Variants of a minibinder against a DUF5678 domain-containing protein

Target, a DUF5678 domain-containing protein from the Terrabacteria group: MANQYEIRLKGHLSSQWASYFEGFKLVLGENGETVLTGEVIDQSALHGLLDRIRDLGLPLLAVNLLQNEKGRGSGPAQTETENEN

Starting minibinder: SMEQERLAKKLKKAYERVMASKDKEEFVRNLRKFYRVLKEVVKEFGPDPELDNTANFLRILLKNSGILPLGVLYYLVKRNYKELKRIKKKIQAQ

Predicted structure:
Amino acid sequence: MANQYEIRLKGHLSSQWASYFEGFKLVLGENGETVLTGEVIDQSALHGLLDRIRDLGLPLLAVNLLQNEKGRGSGPAQTETENEN
Amino acid sequence: SMEQERLAKKLKKAYERVMASKDKEEFVRNLRKFYRVLKEVVKEFGPDPELDNTANFLRILLKNSGILPLGVLYYLVKRNYKELKRIKKKIQAQ
Repeated sequence: MANQYEIRLKGHLSSQWASYFEGFKLVLGENGETVLTGEVIDQSALHGLLDRIRDLGLPLLAVNLLQNEKGRGSGPAQTETENEN
Repeated sequence: SMEQERLAKKLKKAYERVMASKDKEEFVRNLRKFYRVLKEVVKEFGPDPELDNTANFLRILLKNSGILPLGVLYYLVKRNYKELKRIKKKIQAQ
């Protein structure tokens, strides 16, 4: 059950750290913050992501769960399509 | 000091309640109480950068507890409490 997360950190994370957050988009904000956005495939991956963030030493500012689209149904009511699997 | 030991015991009891929580609502209530004690600990044992950073991490977990799965919350609180114990030993060894 993959979810999109947005992580905000105080300070700018250098681009060399991109390999530590494989699959995440890294954006350096004008306010001196770093925003990591990406897909987390399960709870174990979420554990690992937050552990790595804890170890960076940059203060964690926010963890946001993003919605891919508004009003998405409560479960996969859609049939098996070539995009879902 | 006596106050440091008293607060450390108070924090441990609050941690035990968090880890014994049966559902997320109870967990969050207990984590909020734990964090309140942790703020007193930070004042009494500090200043210390590692202590401040750990307390901030726990504050953000509490603030975002509504979107984090309970299992993730359990893991991270447990991990950060281990870190608080290590930091306590460091400070007391100075």

All structures and effects on binding here are computed predictions, presumably reasonable guesses but not measurements.

1. What P69->A produced was tighter predicted binding. The starting binder had no reliable placement on the target, whereas alanine at this loop position rested against target Q43 and hydrogen-bonded to it through the backbone. Unlike proline, alanine has a backbone NH, which may have helped in this sequence. This variant became the reference.

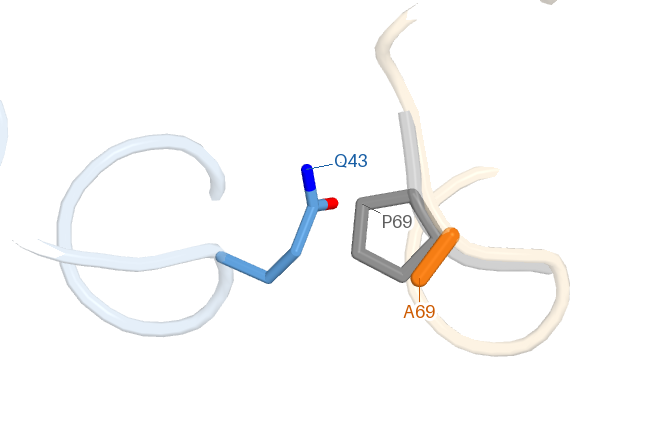
P69->A beside target Q43, with the old binder laid onto the new pose, the old side chain gray, the new one orange and the target's residues blue. Dashes in these pictures mark polar contacts in a single prediction; some don't hold up in repeat predictions, and the text doesn't count them.

2. With Y75->L, predicted affinity fell steeply, and the change was dropped. The tyrosine in helix 4 had lain against target H47 and D51, hydrogen-bonding to D51. Leucine lacks both the ring and the hydroxyl, and no dependable complex emerged with it.

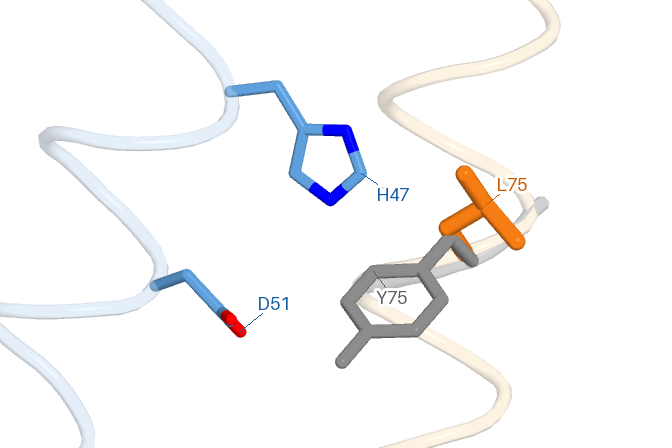
Y75->L overlaid on the earlier pose, with target H47 and D51.

3. The L31->Y change severely compromised modelled affinity. L31, in helix 2, had no consistent contact with the target, so the contacts do not explain why docking became uncertain. The larger side chain may have disturbed the binder's own packing.

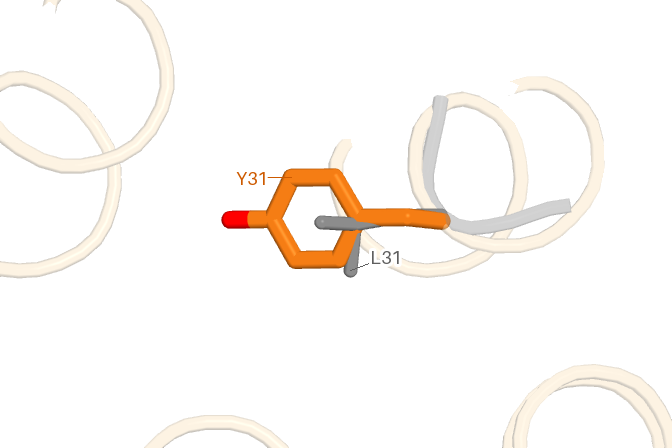
L31->Y overlaid on the earlier pose, with no target residue near enough to draw.

4. The E83->D variant looked like a better binder than the reference in the prediction, and replaced it. Glutamate in helix 4 had only grazed target R54, while aspartate formed a salt bridge with it, presumably because the shorter side chain placed the charge better. Binder N53 also gained a hydrogen bond to the backbone of target G57.

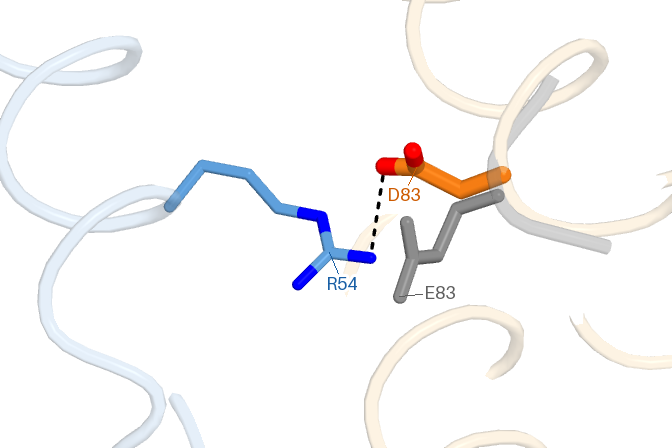
E83->D beside target R54.

5. Y75->L, repeated on the new reference, produced far weaker predicted binding. Here the tyrosine had touched only target H47, yet replacing it again left the binder without a clear placement. Losing a hydrogen bond to target D51 could therefore hardly be the whole explanation.

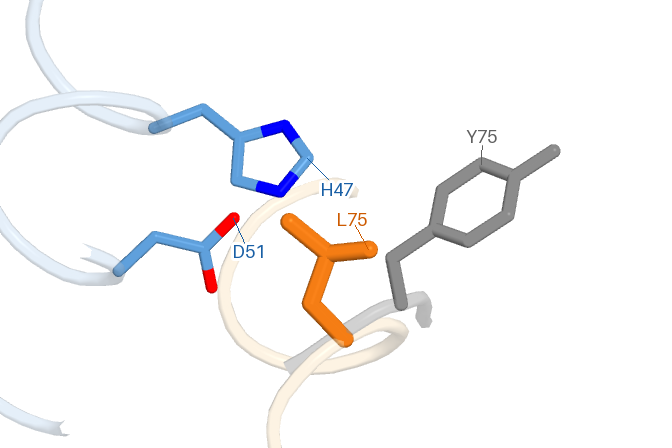
Y75->L in the D83 binder, overlaid on the earlier pose, with target H47 and D51.

6. The N53->W variant's computed affinity decreased sharply. N53, in helix 3, had hydrogen-bonded to the backbone of target G57 and leaned on target P59. Tryptophan gave no convincing complex, suggesting that this target loop suited a small polar neighbor better than a bulky ring.

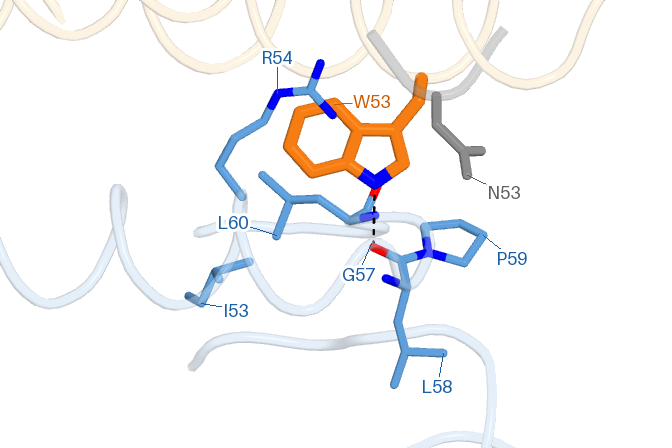
N53->W among target I53, R54, G57, L58, P59 and L60.

7. The A69->T change badly compromised predicted affinity. The loop alanine had packed against target Q43 and made a backbone hydrogen bond to it, while the threonine variant could not be placed reliably. A side chain that branches so near the backbone may have fitted this loop poorly.

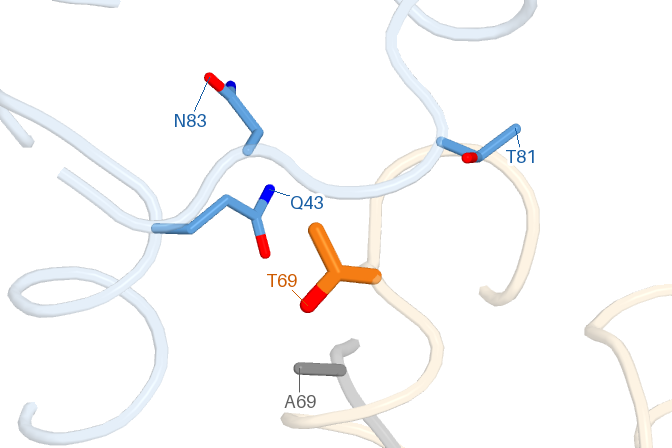
A69->T with target Q43, T81 and N83.

8. As modelled, the N64->F variant looked like a much worse binder than the reference. Binder N64, in helix 3, had sat against target V63. Although that neighbor is hydrophobic, phenylalanine left the docking unresolved, perhaps because the ring needed more room than was available.

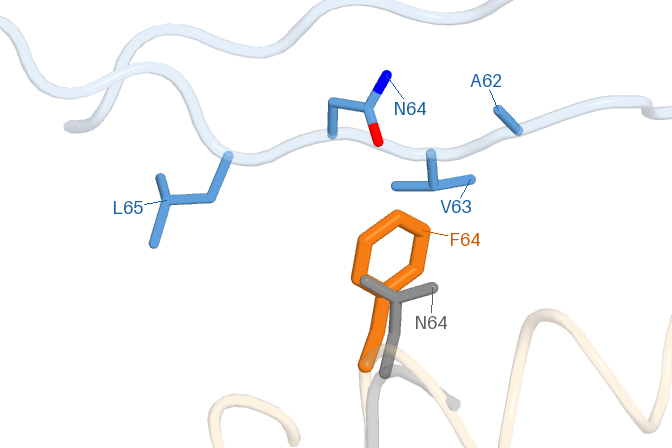
Binder N64->F overlaid on the earlier pose, with target A62, V63, N64 and L65.

9. What P49->E, I60->V and I67->N produced together was much weaker predicted binding. All three lay in helix 3. P49 had no regular target partner, I60 had touched target L60, L61 and V63, and I67 had touched target Y5 and made a backbone hydrogen bond to target Q43. No clear interface remained. Making position 67 polar was a plausible cause, but the changes were not separated.

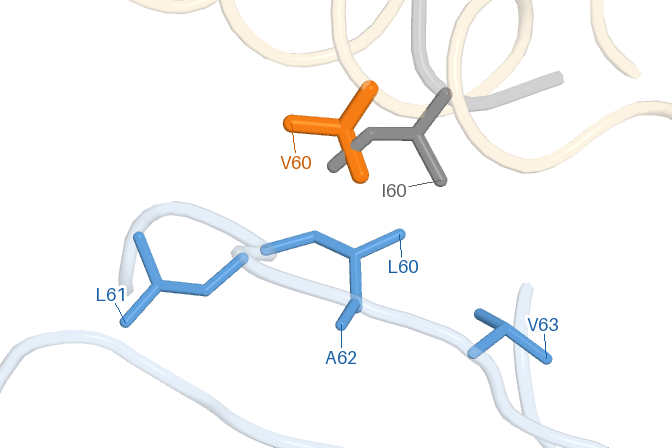
I60->V with target L60, L61, A62 and V63.

10. With N53->H, F57->I and A69->E, expected affinity dropped greatly. In helix 3, N53 had engaged target G57 and P59, and F57 had nestled against target L50, R54 and L60. A69 had held target Q43 from the loop. Disturbing any of these could have caused the uncertain docking that followed.

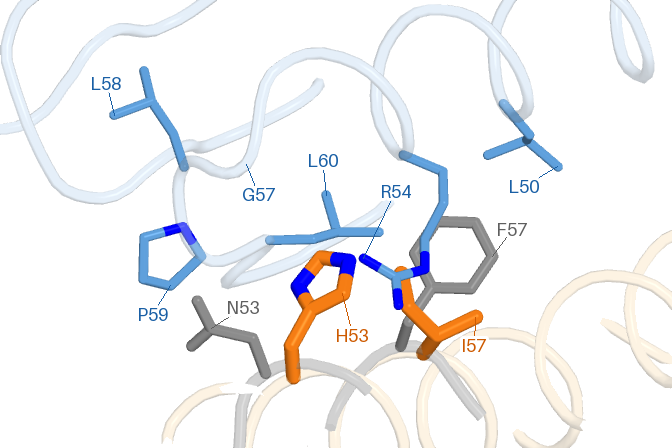
F57->I and N53->H overlaid on the earlier pose, with target L50, R54 and G57 through L60.

11. The L68->T change cut computed affinity heavily. This loop leucine had packed against L46 and L50 on the target's helix. Threonine, being shorter and more polar, probably covered that hydrophobic patch poorly, and the variant had no well-defined position on the target.

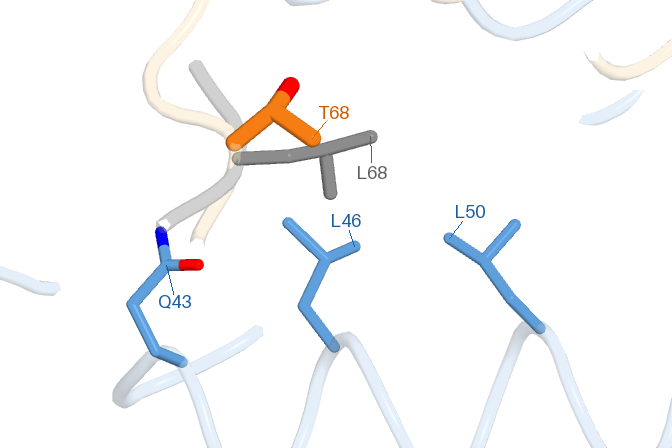
L68->T overlaid on the earlier pose, with target Q43, L46 and L50.

12. The F57->N variant looked far worse than the reference in predicted binding. The phenyl ring had spanned target L50, R54 and L60, whereas asparagine yielded no credible complex. A small amide was presumably a poor substitute for that broad nonpolar surface.

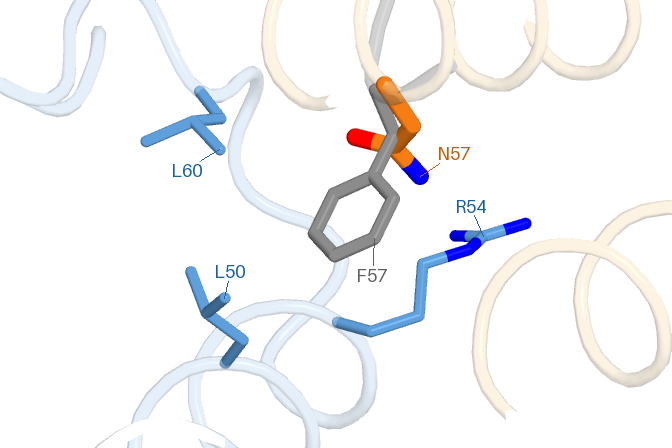
F57->N overlaid on the earlier pose, with target L50, R54 and L60.

13. What N80->F produced was far weaker modelled binding. N80, in helix 4, had hydrogen-bonded to target R54. Phenylalanine's side chain cannot make that bond and adds bulk, either of which might explain why the placement became unreliable.

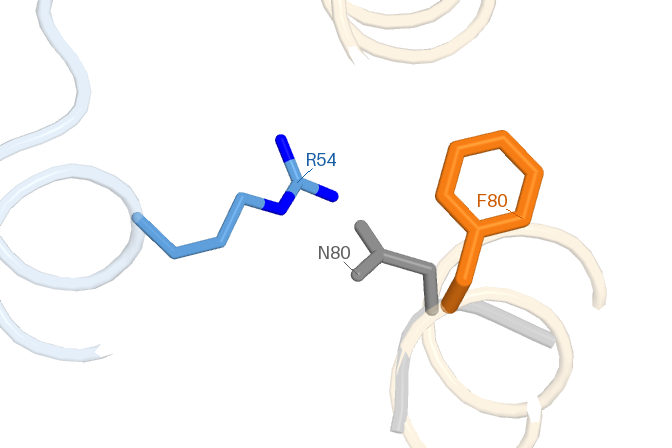
N80->F beside target R54.

14. With N56->G, F57->W and N80->Y, predicted affinity decreased by a wide margin. N56, in helix 3, had hydrogen-bonded to the backbone of target L60, while F57 and N80 had both met target R54. Glycine removed a bonding side chain and the other two changes added bulk, but the loss of a defined complex could not be pinned on any one.

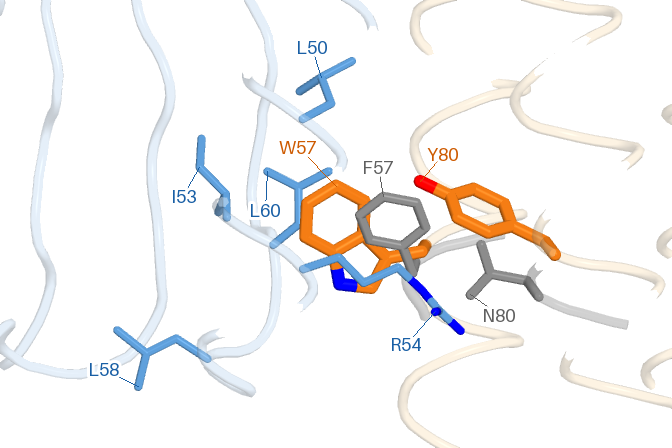
F57->W and N80->Y with target L50, I53, R54, L58 and L60.

15. Combining N56->D, F57->L and D83->E severely compromised expected affinity. These changes altered the partner of target L60's backbone, removed the ring beside target L50, and undid the change that had brought a salt bridge to target R54. Docking was again uncertain, and each may have contributed. The reference remained variant 4, carrying A69 and D83.

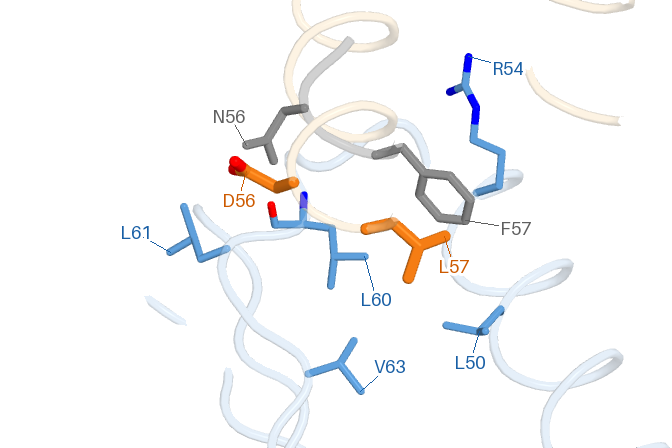
F57->L and N56->D overlaid on the earlier pose, with target L50, R54, L60, L61 and V63.

16. The variant with I60->V, A69->P and Y75->L looked like a far better binder in the prediction, and became the reference. V60 kept target L60 and L61 but exchanged V63 for A62. P69 lost the backbone hydrogen bond to target Q43 while packing against both Q43 and L46, and L75 lay on target H47 as tyrosine had. Elsewhere, binder I67 gained target V63 and lost its bond to Q43, binder L76 gained target D51, and binder L68 lost target L46. Y75->L alone had twice been very unfavorable, and alanine had earlier beaten proline, so the changes seemed to depend on their context, perhaps through a small resettling of the interface. None could be credited alone.

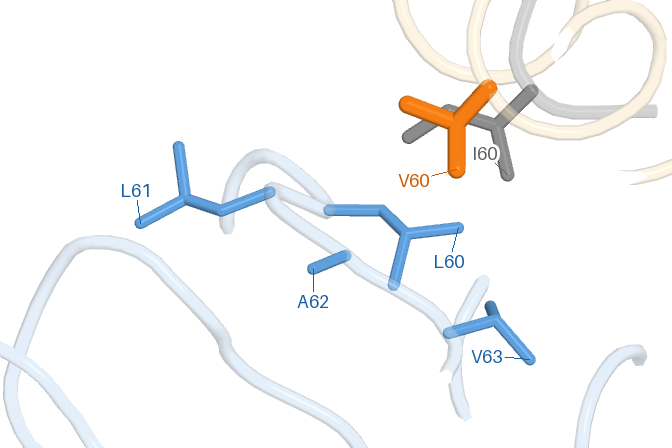
I60->V among target L60, L61, A62 and V63.

17. On this reference, F57->L produced much weaker predicted binding. F57 had still covered target L50, R54 and L60, and leucine gave no trustworthy placement. Hydrophobicity alone was apparently insufficient, pointing to a need for the ring's size and flat shape.

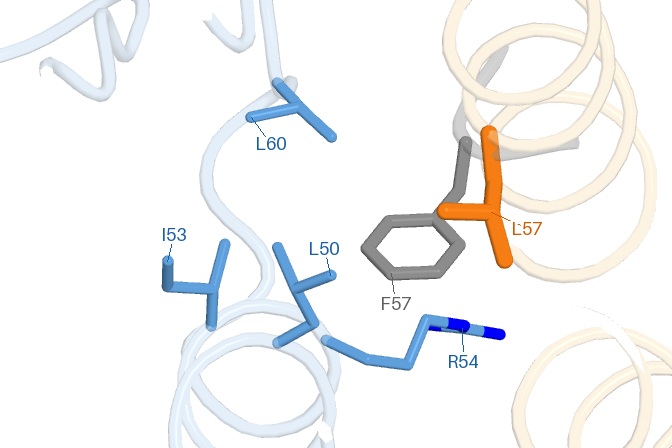
F57->L overlaid on the earlier pose, with target L50, I53, R54 and L60.

18. The R79->A variant's computed affinity decreased, so arginine stayed. From helix 4, R79 had formed salt bridges with target D51 and D55. Alanine still touched target R54 but lost both bridges, which probably outweighed any relief from removing a positive charge beside R54. Binder T54 also lost its packing and hydrogen bond with R54, binder N80 went from bonding with R54 to simply touching it, and binder F57 gained target I53.

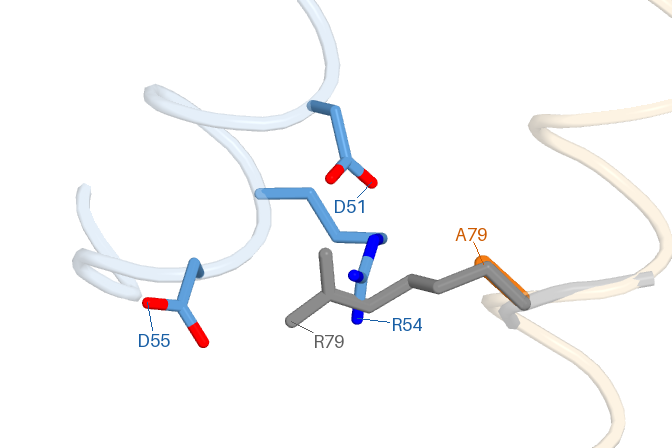
R79->A with target D51, R54 and D55.

19. The L70->K change left predicted affinity about the same and was not carried forward. Neither side chain at this helix 4 position made lasting contact with the target, which probably explained why the charge was tolerated.

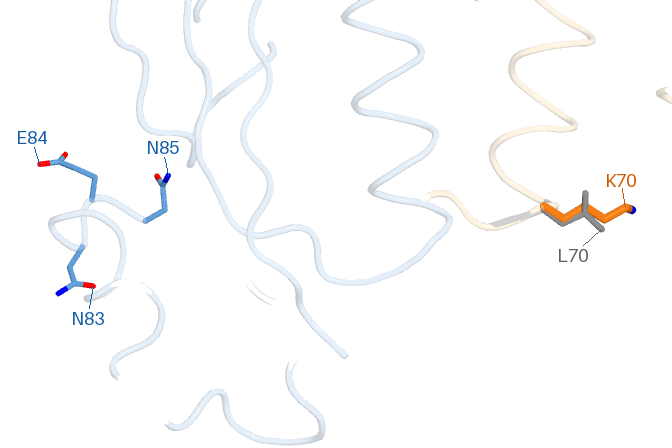
L70->K with target N83, E84 and N85.

The best design overall was variant 16, predicted to bind far better than the start and with a well-defined interface. It differed from the start by I60->V, Y75->L and E83->D, position 69 having returned to proline.

Final sequence: SMEQERLAKKLKKAYERVMASKDKEEFVRNLRKFYRVLKEVVKEFGPDPELDNTANFLRVLLKNSGILPLGVLYLLVKRNYKDLKRIKKKIQAQ

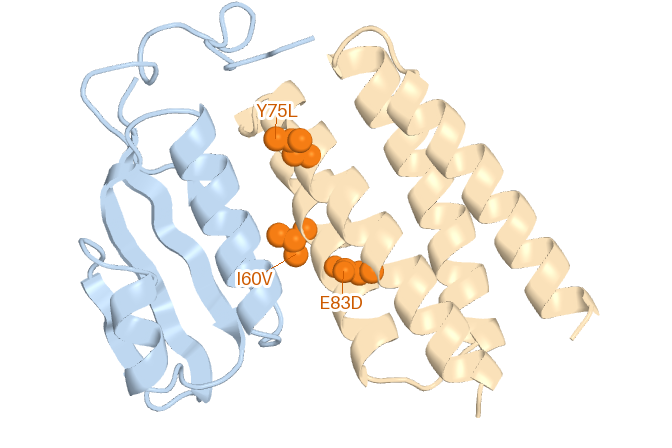
The whole final complex, with the target pale blue, the binder pale orange and side chains that differ from the start as orange spheres.

For this target, the predictions favored nonpolar packing supported by well-placed polar groups. Binder position 57 needed phenylalanine against target L50, R54 and L60. Binder V60, N64 and I67 followed the target from L60 along the adjoining strand to L65, while the nonpolar P69, V72, L75 and L76 covered the target helix from Q43 to D51.

Around target R54, the favored partners were a short acidic side chain at binder 83 and hydrogen-bonding ones at T54 and N80, with binder R79 pairing with target D51 and D55. Small amides at binder 53 and 56 met the backbone of target G57 and L60.

The predictions argued against bulky aromatics at binder 31, 53, 64 and 80, threonine at 68 or 69, and giving up F57 or R79. They favored V60, P69 and L75 as a set, so a change that fares badly alone may still be worth testing in combination.